# Fitting a nanobody to the methyltransferase RsmD

A binder at this site on RsmD, a 16S rRNA methyltransferase from a Chloroflexota bacterium, has to cover greasy side chains while satisfying the polar groups between them. Alanines, prolines, a leucine and a methionine share these helices and loops with glutamates, arginines and exposed backbone, and burying a polar group without a partner costs energy. Every structure and effect described here is predicted, with no binding measurements behind it.

Target sequence: MGTPRANARTPARIPRVRVIAGSAKGRTLDAPRDGATRPATDRIRESLFAILEPVLGDARVLDLFAGAGTLGIEALSRGAASVTFVERSAEALKALRKNIATTHFDDRAEVVSANVLGFLEQIAGSYDVVFCDPPFADTAMLEATLAHPRLAAALAPEAYVVARVLRKHQPRVPAGARVLRVKQIGEESLLFLRYDADGGGG

Starting nanobody: QVQLQESGGGLVQAGGSLRLSCVASGRGSSLGLVVWFRQAPGKERKFVAAINDRTTVYAESVKGRFTISRDNAKNTVHLQMNSLKPEDTAVYYCHSLTRSTGEQYWGKGTQVTVSS

In silico complex, binder last:
Amino acid sequence: MGTPRANARTPARIPRVRVIAGSAKGRTLDAPRDGATRPATDRIRESLFAILEPVLGDARVLDLFAGAGTLGIEALSRGAASVTFVERSAEALKALRKNIATTHFDDRAEVVSANVLGFLEQIAGSYDVVFCDPPFADTAMLEATLAHPRLAAALAPEAYVVARVLRKHQPRVPAGARVLRVKQIGEESLLFLRYDADGGGG
Amino acid sequence: QVQLQESGGGLVQAGGSLRLSCVASGRGSSLGLVVWFRQAPGKERKFVAAINDRTTVYAESVKGRFTISRDNAKNTVHLQMNSLKPEDTAVYYCHSLTRSTGEQYWGKGTQVTVSS
Repeated sequence: MGTPRANARTPARIPRVRVIAGSAKGRTLDAPRDGATRPATDRIRESLFAILEPVLGDARVLDLFAGAGTLGIEALSRGAASVTFVERSAEALKALRKNIATTHFDDRAEVVSANVLGFLEQIAGSYDVVFCDPPFADTAMLEATLAHPRLAAALAPEAYVVARVLRKHQPRVPAGARVLRVKQIGEESLLFLRYDADGGGG
Repeated sequence: QVQLQESGGGLVQAGGSLRLSCVASGRGSSLGLVVWFRQAPGKERKFVAAINDRTTVYAESVKGRFTISRDNAKNTVHLQMNSLKPEDTAVYYCHSLTRSTGEQYWGKGTQVTVSS
């Protein structure tokens, strides 16, 4: 499991992430071997899910930029009805699929191998919670995702869209959405967004 | 009040180039995020490229062929399209969030037709 790639030593420790609460509490989740994703810390996940607790039971969750799935898997452990995970990286997908299997959430997880903006062009269904956690360097990707015309149309009434960002790189929020809460944790912020029911219209 | 106008479309042979422009006019119309979408007849509108103050992002199908850039002094975003293919044929739309308010605007589109 933690074996390095064939021709190289791993230059840094692979971060360990545990499911914090719920039916899979304590299970260790693998990180992608290439180190390209940055999982939210325990402190960030604790704060996020404390805020989401009243809305997670039986929620339909969309984990955009899923990485190894640490946000979506935590949501499943805490009672979400389903999670759709969107991820394009082969190494991240390998870790994600293993983590879903290890936590026994296969029957409530859908994994979509796609770029997020391409996925949104074909999005179907209605989601109660959406995680937007792209790499911090990809600020245009985050803004284009939040402003994507089909995102608003895929939100259930009272849905939360949550973005994780660097404190100094706050995204532009489309006028059809408003920031309900900002939670600052170190150099990062969690933005909790609510989109208007008539959804940025255009 | 605020209007977006695309220009630069037309008919071009495969392998050719076109440069699209998206110009914002009206008071308070400073461009923030600009996204190019395209829509072929009978198809869903698809993402092409986006630019904000800091970074760019491209659809996989156009990486290496298309370049998005901005000229803040002229309140304009350009899409340079090289090595055009027949599958690039579509109406191209710019979509923008204004810099200060995040108000959303769409252009009317410009037709790009790539013949073989």

Residues are numbered sequentially along each chain, without an antibody numbering scheme. Each round makes one mutation in the nanobody and compares it with the best design so far.

## Round 1: G32L

G32L, in CDR1, comes out behind in the prediction. Glycine only grazes target R172, whereas leucine rests against it. However, binder D53 loses its salt bridge to that arginine, and binder L97 loses contact with target A147. The added bulk may disturb more than it contributes.

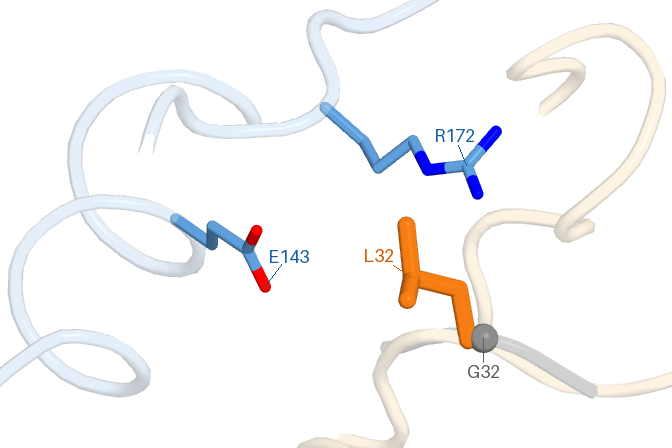
G32L near target E143 and R172, with the old side chain in gray, the new one in orange and target residues in blue. Dashes in these pictures mark polar contacts in a single prediction; the description keeps to bonds found in a majority of the models.

## Round 2: T55S

Computed binding goes up with T55S in CDR2, making it the best design so far. Threonine hydrogen-bonds to target T139 and the backbone of A140. Serine keeps these bonds and also reaches the T139 backbone, perhaps because shedding the methyl group lets the hydroxyl settle more favorably. The gain comes despite a lost backbone hydrogen bond between binder R99 and target R172.

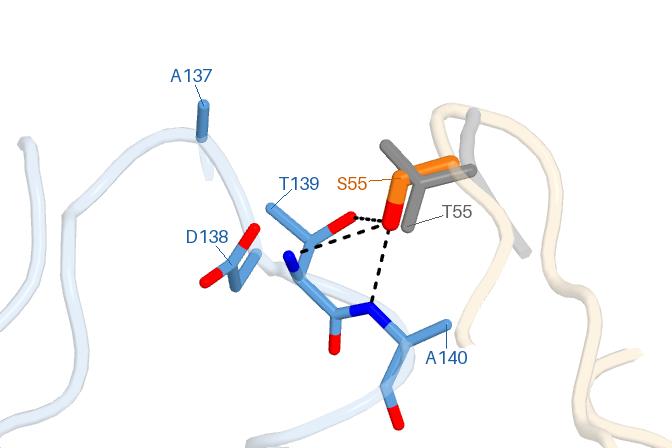
T55S beside target A137, D138, T139 and A140.

## Round 3: L97F

L97F, in CDR3, is expected to hurt badly. Leucine lies against target A147, R172 and P174, while phenylalanine merely brushes A147. Binder W106 also loses its contact with target P149. Both side chains are hydrophobic, so the likely problem is the shape of the flat, rigid ring.

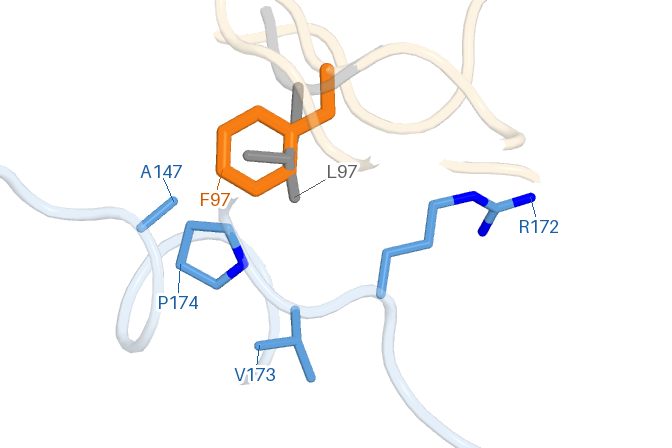
L97F with target A147, R172, V173 and P174.

## Round 4: T98I

T98I, also in CDR3, scores above the best design so far and is carried forward alongside T55S. Threonine and isoleucine both make only glancing contact with target R172, so the contacts do not explain the gain. An effect on the loop's own shape is possible.

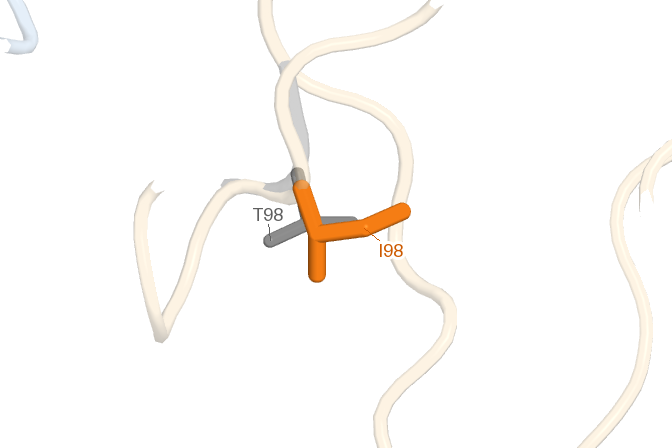
T98I, with no target residue close enough to be drawn.

## Round 5: L33W

With L33W in CDR1, computed binding drops sharply. Leucine sits against E143 and A144 on a target helix, but the tryptophan variant cannot be placed reliably on the target. There is probably too little room for its double ring.

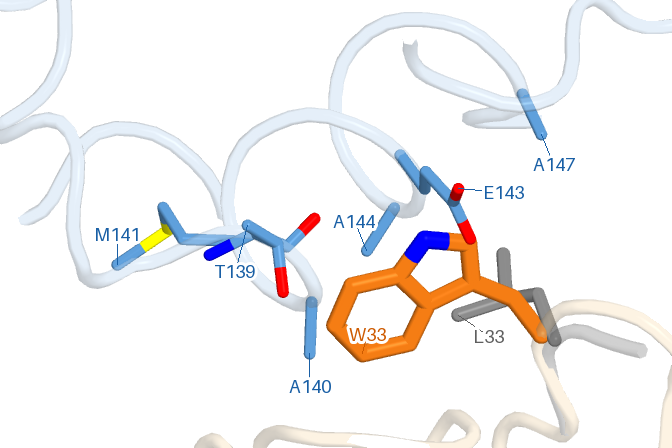
L33W overlaid on the earlier pose, near target A140, E143, A144 and A147.

## Round 6: N52W

N52W, in CDR2, comes out far behind in the prediction. Asparagine hydrogen-bonds to target T139, its backbone and E143, and nestles against T139, A140 and E143. Tryptophan yields no trustworthy binding arrangement, plausibly because a large ring cannot reproduce this compact polar network.

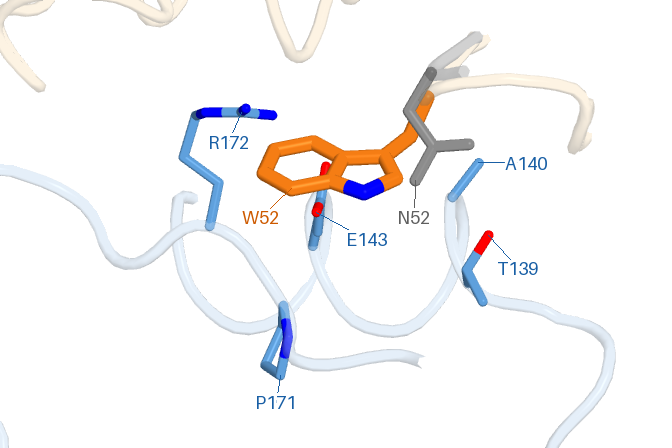
N52W overlaid on the earlier pose, near target T139, A140, E143 and R172.

## Round 7: T101I

T101I, in CDR3, is expected to reduce affinity greatly. Threonine just skims target A175, and isoleucine makes no lasting contact with the target. Farther away, binder N52 stops packing against target E143. These small changes leave the size of the loss unexplained.

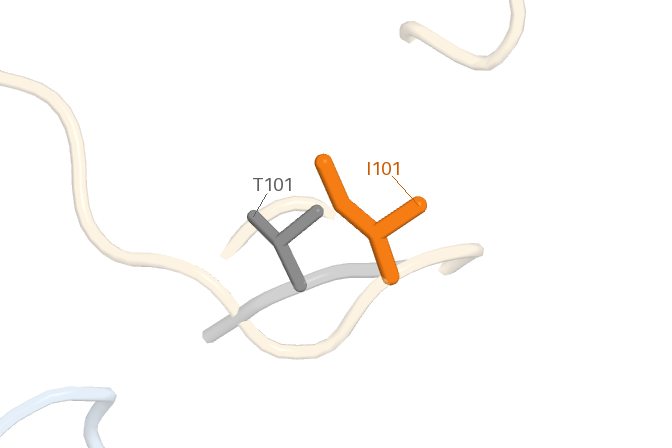
T101I, with no target residue within drawing range.

## Round 8: N52D

N52D scores far below the best design so far. The nanobody adopts a different pose, in which aspartate forms a salt bridge with target R88 in place of asparagine's contacts with T139, A140 and E143. Aspartate is about the same size, but its side chain cannot donate hydrogen bonds and would probably repel E143 in the original pose.

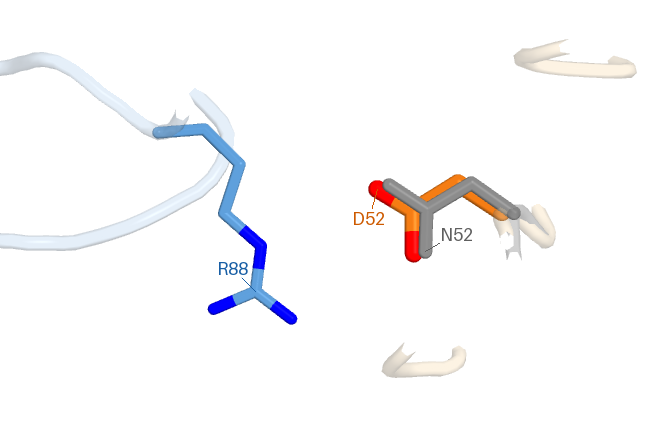
N52D near target R88, with the old binder laid onto the new pose.

## Round 9: L33F

L33F is expected to hurt severely. Leucine's fit against target E143 and A144 gives way to a complex too uncertain to interpret. Together with the tryptophan result, this suggests that aromatic rings are too bulky here.

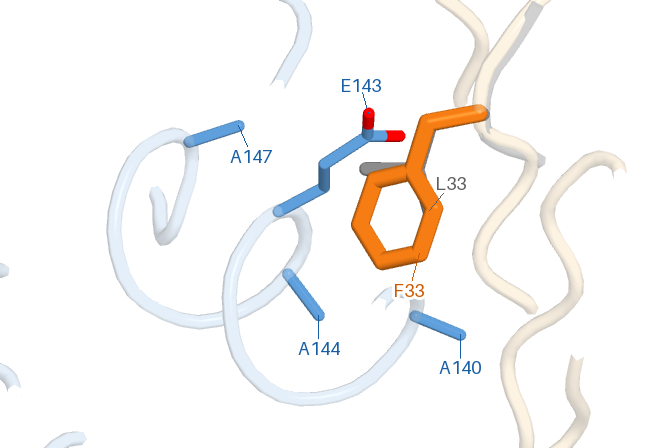
L33F overlaid on the earlier pose, near target A140, E143, A144 and A147.

## Round 10: N52G

Computed binding falls steeply with N52G. Glycine removes the amide facing target T139 and E143, and no dependable pose emerges. Since glycine adds neither bulk nor charge, the asparagine side chain itself seems to be needed.

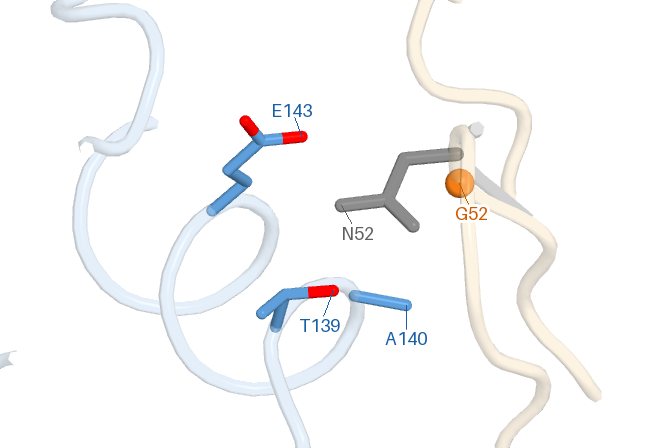
N52G with target T139, A140 and E143.

## Round 11: N52M

N52M lands well behind in the prediction, and the nanobody's placement is again uncertain. Methionine is flexible, but flexibility apparently cannot replace asparagine's hydrogen bonds to target T139 and E143.

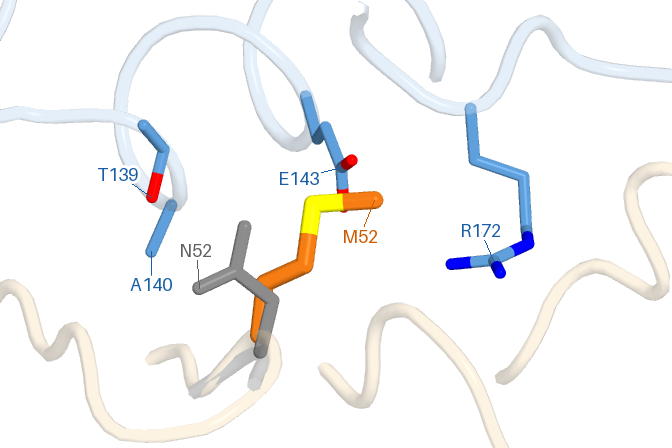
N52M overlaid on the earlier pose, near target T139, A140, E143 and R172.

## Round 12: N52L

N52L is expected to cut affinity sharply, and it gives no convincing complex. Leucine branches much as asparagine does but offers nothing polar to target T139 or E143. The substitutions at this position all point to a need for a small, neutral hydrogen-bonding group.

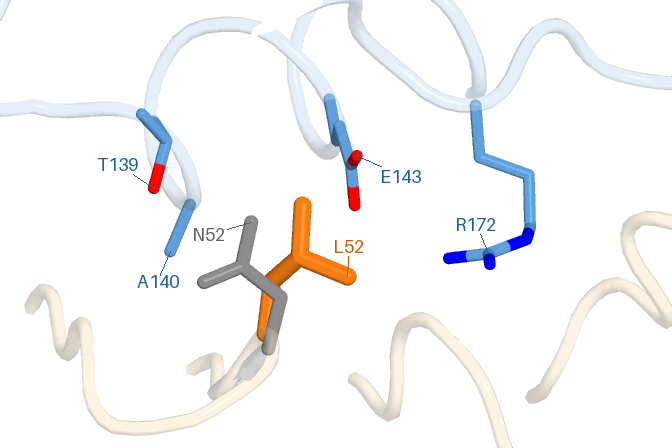
N52L overlaid on the earlier pose, near target T139, A140, E143 and R172.

## Round 13: S55P

With S55P, computed binding goes down a long way. Serine hydrogen-bonds to target T139 and A140, whereas the proline variant finds no well-defined pose. Proline lacks the hydroxyl shared by serine and threonine, has no backbone NH and restricts the loop, any of which could matter.

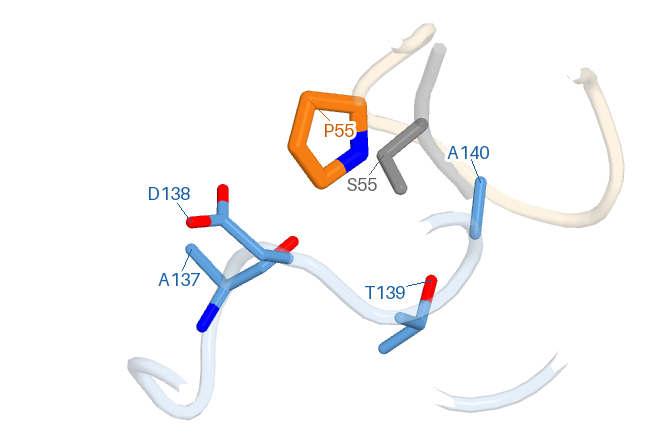
S55P overlaid on the earlier pose, near target A137, D138, T139 and A140.

## Round 14: G102E

G102E, in CDR3, scores far below the best design so far. Glycine forms a backbone-to-backbone hydrogen bond with target A175. Glutamate loses it and only brushes R172, V173 and A175, while binder R54 stops packing on target T139. Glycine's small size or backbone freedom probably allows the close approach.

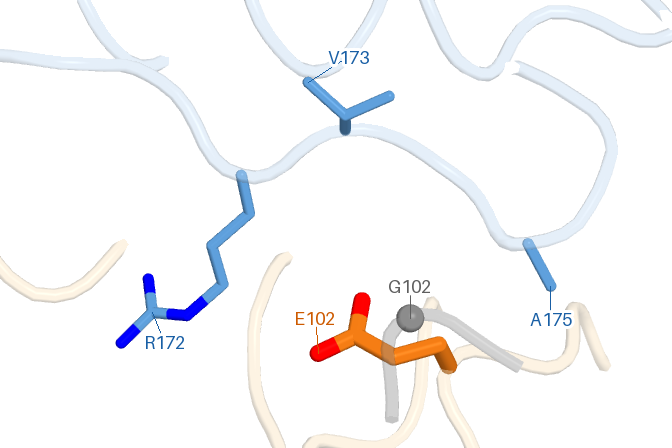
G102E with target R172, V173 and A175.

## Round 15: R54L

R54L, in CDR2, leaves computed binding about level and is not kept. Arginine lies against target T139 and H169 and hydrogen-bonds to the histidine. Leucine retains the packing alone, suggesting that this bond adds little overall.

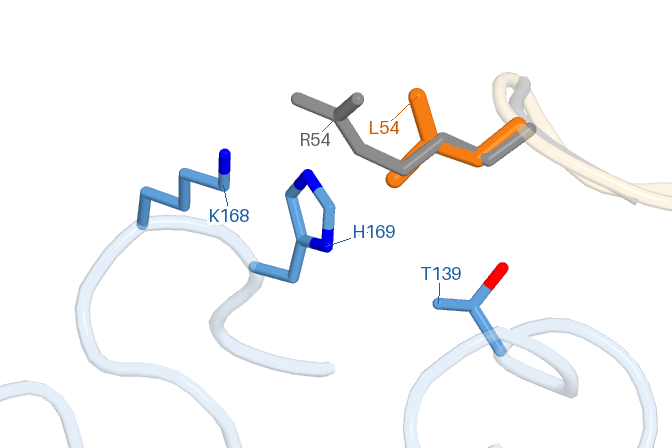
R54L with target T139, K168 and H169.

## Round 16: E103F

E103F, in CDR3, is expected to hurt. Glutamate has only marginal contact with target A175, and phenylalanine packs against it. The contacts do not account for the decline, but they show that added packing is no guarantee of a better prediction.

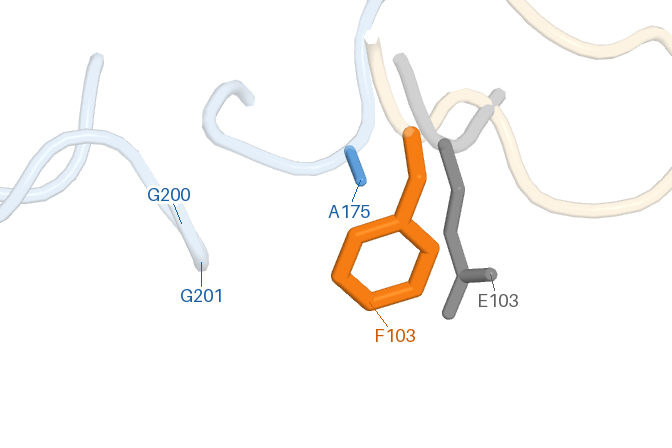
E103F with target A175, G200 and G201.

## Round 17: V57I

V57I, in CDR2, scores about even with the best design so far and is set aside. Valine touches target L117, A140 and M141, while isoleucine loses L117. In the framework, binder E44 gains contact with target Q122 and binder R45 forms a salt bridge with target E121, but binder F37 leaves target P149. These shifts may roughly cancel.

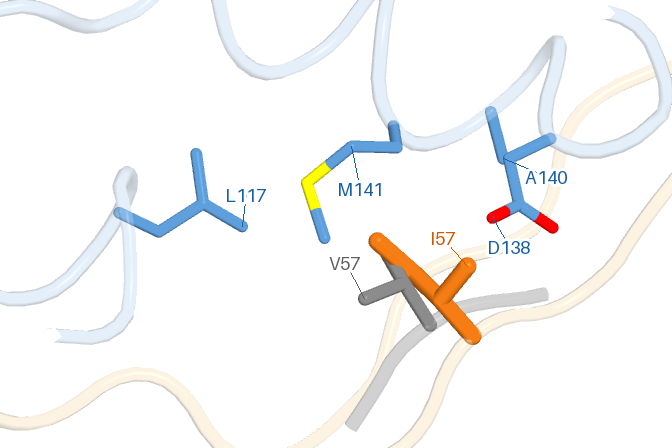
V57I with target L117, D138, A140 and M141.

## Round 18: G32S

G32S makes no clear difference to predicted affinity and is not adopted. Serine rests on target R172, which glycine hardly reaches. Binder F37 gains contact with target H148, and binder R45 pairs with target E121. Compared with leucine, the smaller side chain seems easier to accommodate.

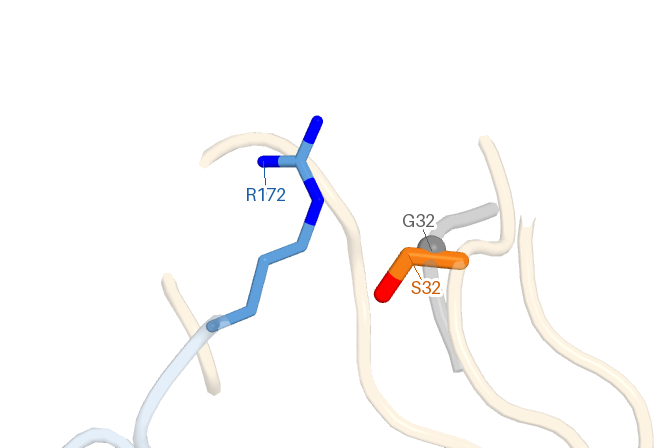
G32S beside target R172.

## The resulting design

The best design overall carries T55S and T98I. It comes out far ahead of the starting nanobody in the prediction, and its interface is modelled with confidence.

Final nanobody: QVQLQESGGGLVQAGGSLRLSCVASGRGSSLGLVVWFRQAPGKERKFVAAINDRSTVYAESVKGRFTISRDNAKNTVHLQMNSLKPEDTAVYYCHSLIRSTGEQYWGKGTQVTVSS

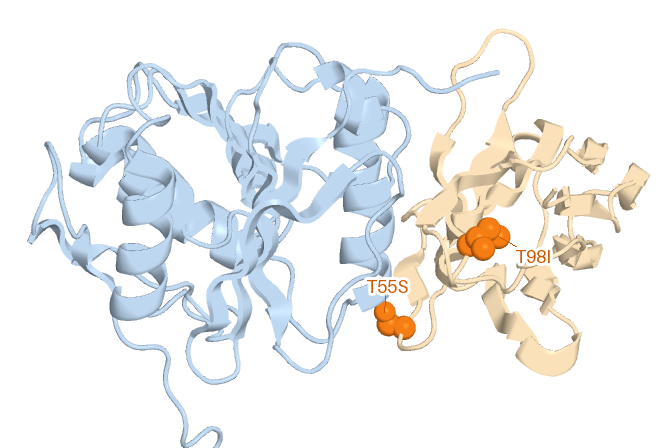
The final complex, with the target in pale blue, the binder in pale orange and the side chains from T55S and T98I as orange spheres.

## What this target wants from a binder

The predictions favor small, neutral hydrogen-bonding side chains facing target T139, A140 and E143. That means asparagine at binder position 52, where every replacement tried falls far behind, and serine at 55, ahead of threonine and far ahead of proline.

Nearby, they favor aliphatic packing: binder L33 against target E143 and A144, binder L97 against target R172 and P174, and valine or isoleucine at 57 against target A140 and M141. Binder framework residues F37 and W106 cover target P149, and binder F47 meets target L117, although these positions are untested.

In CDR3, the predictions favor glycine at 102 for its backbone bond to target A175. They also prefer I98 and T101, for reasons the contacts leave open. Position 54 accepts arginine or leucine, and 32 accepts glycine or serine. They argue against aromatic rings at 33, 52, 97 and 103, negative charge at 52 and 102, and leucine's bulk at 32.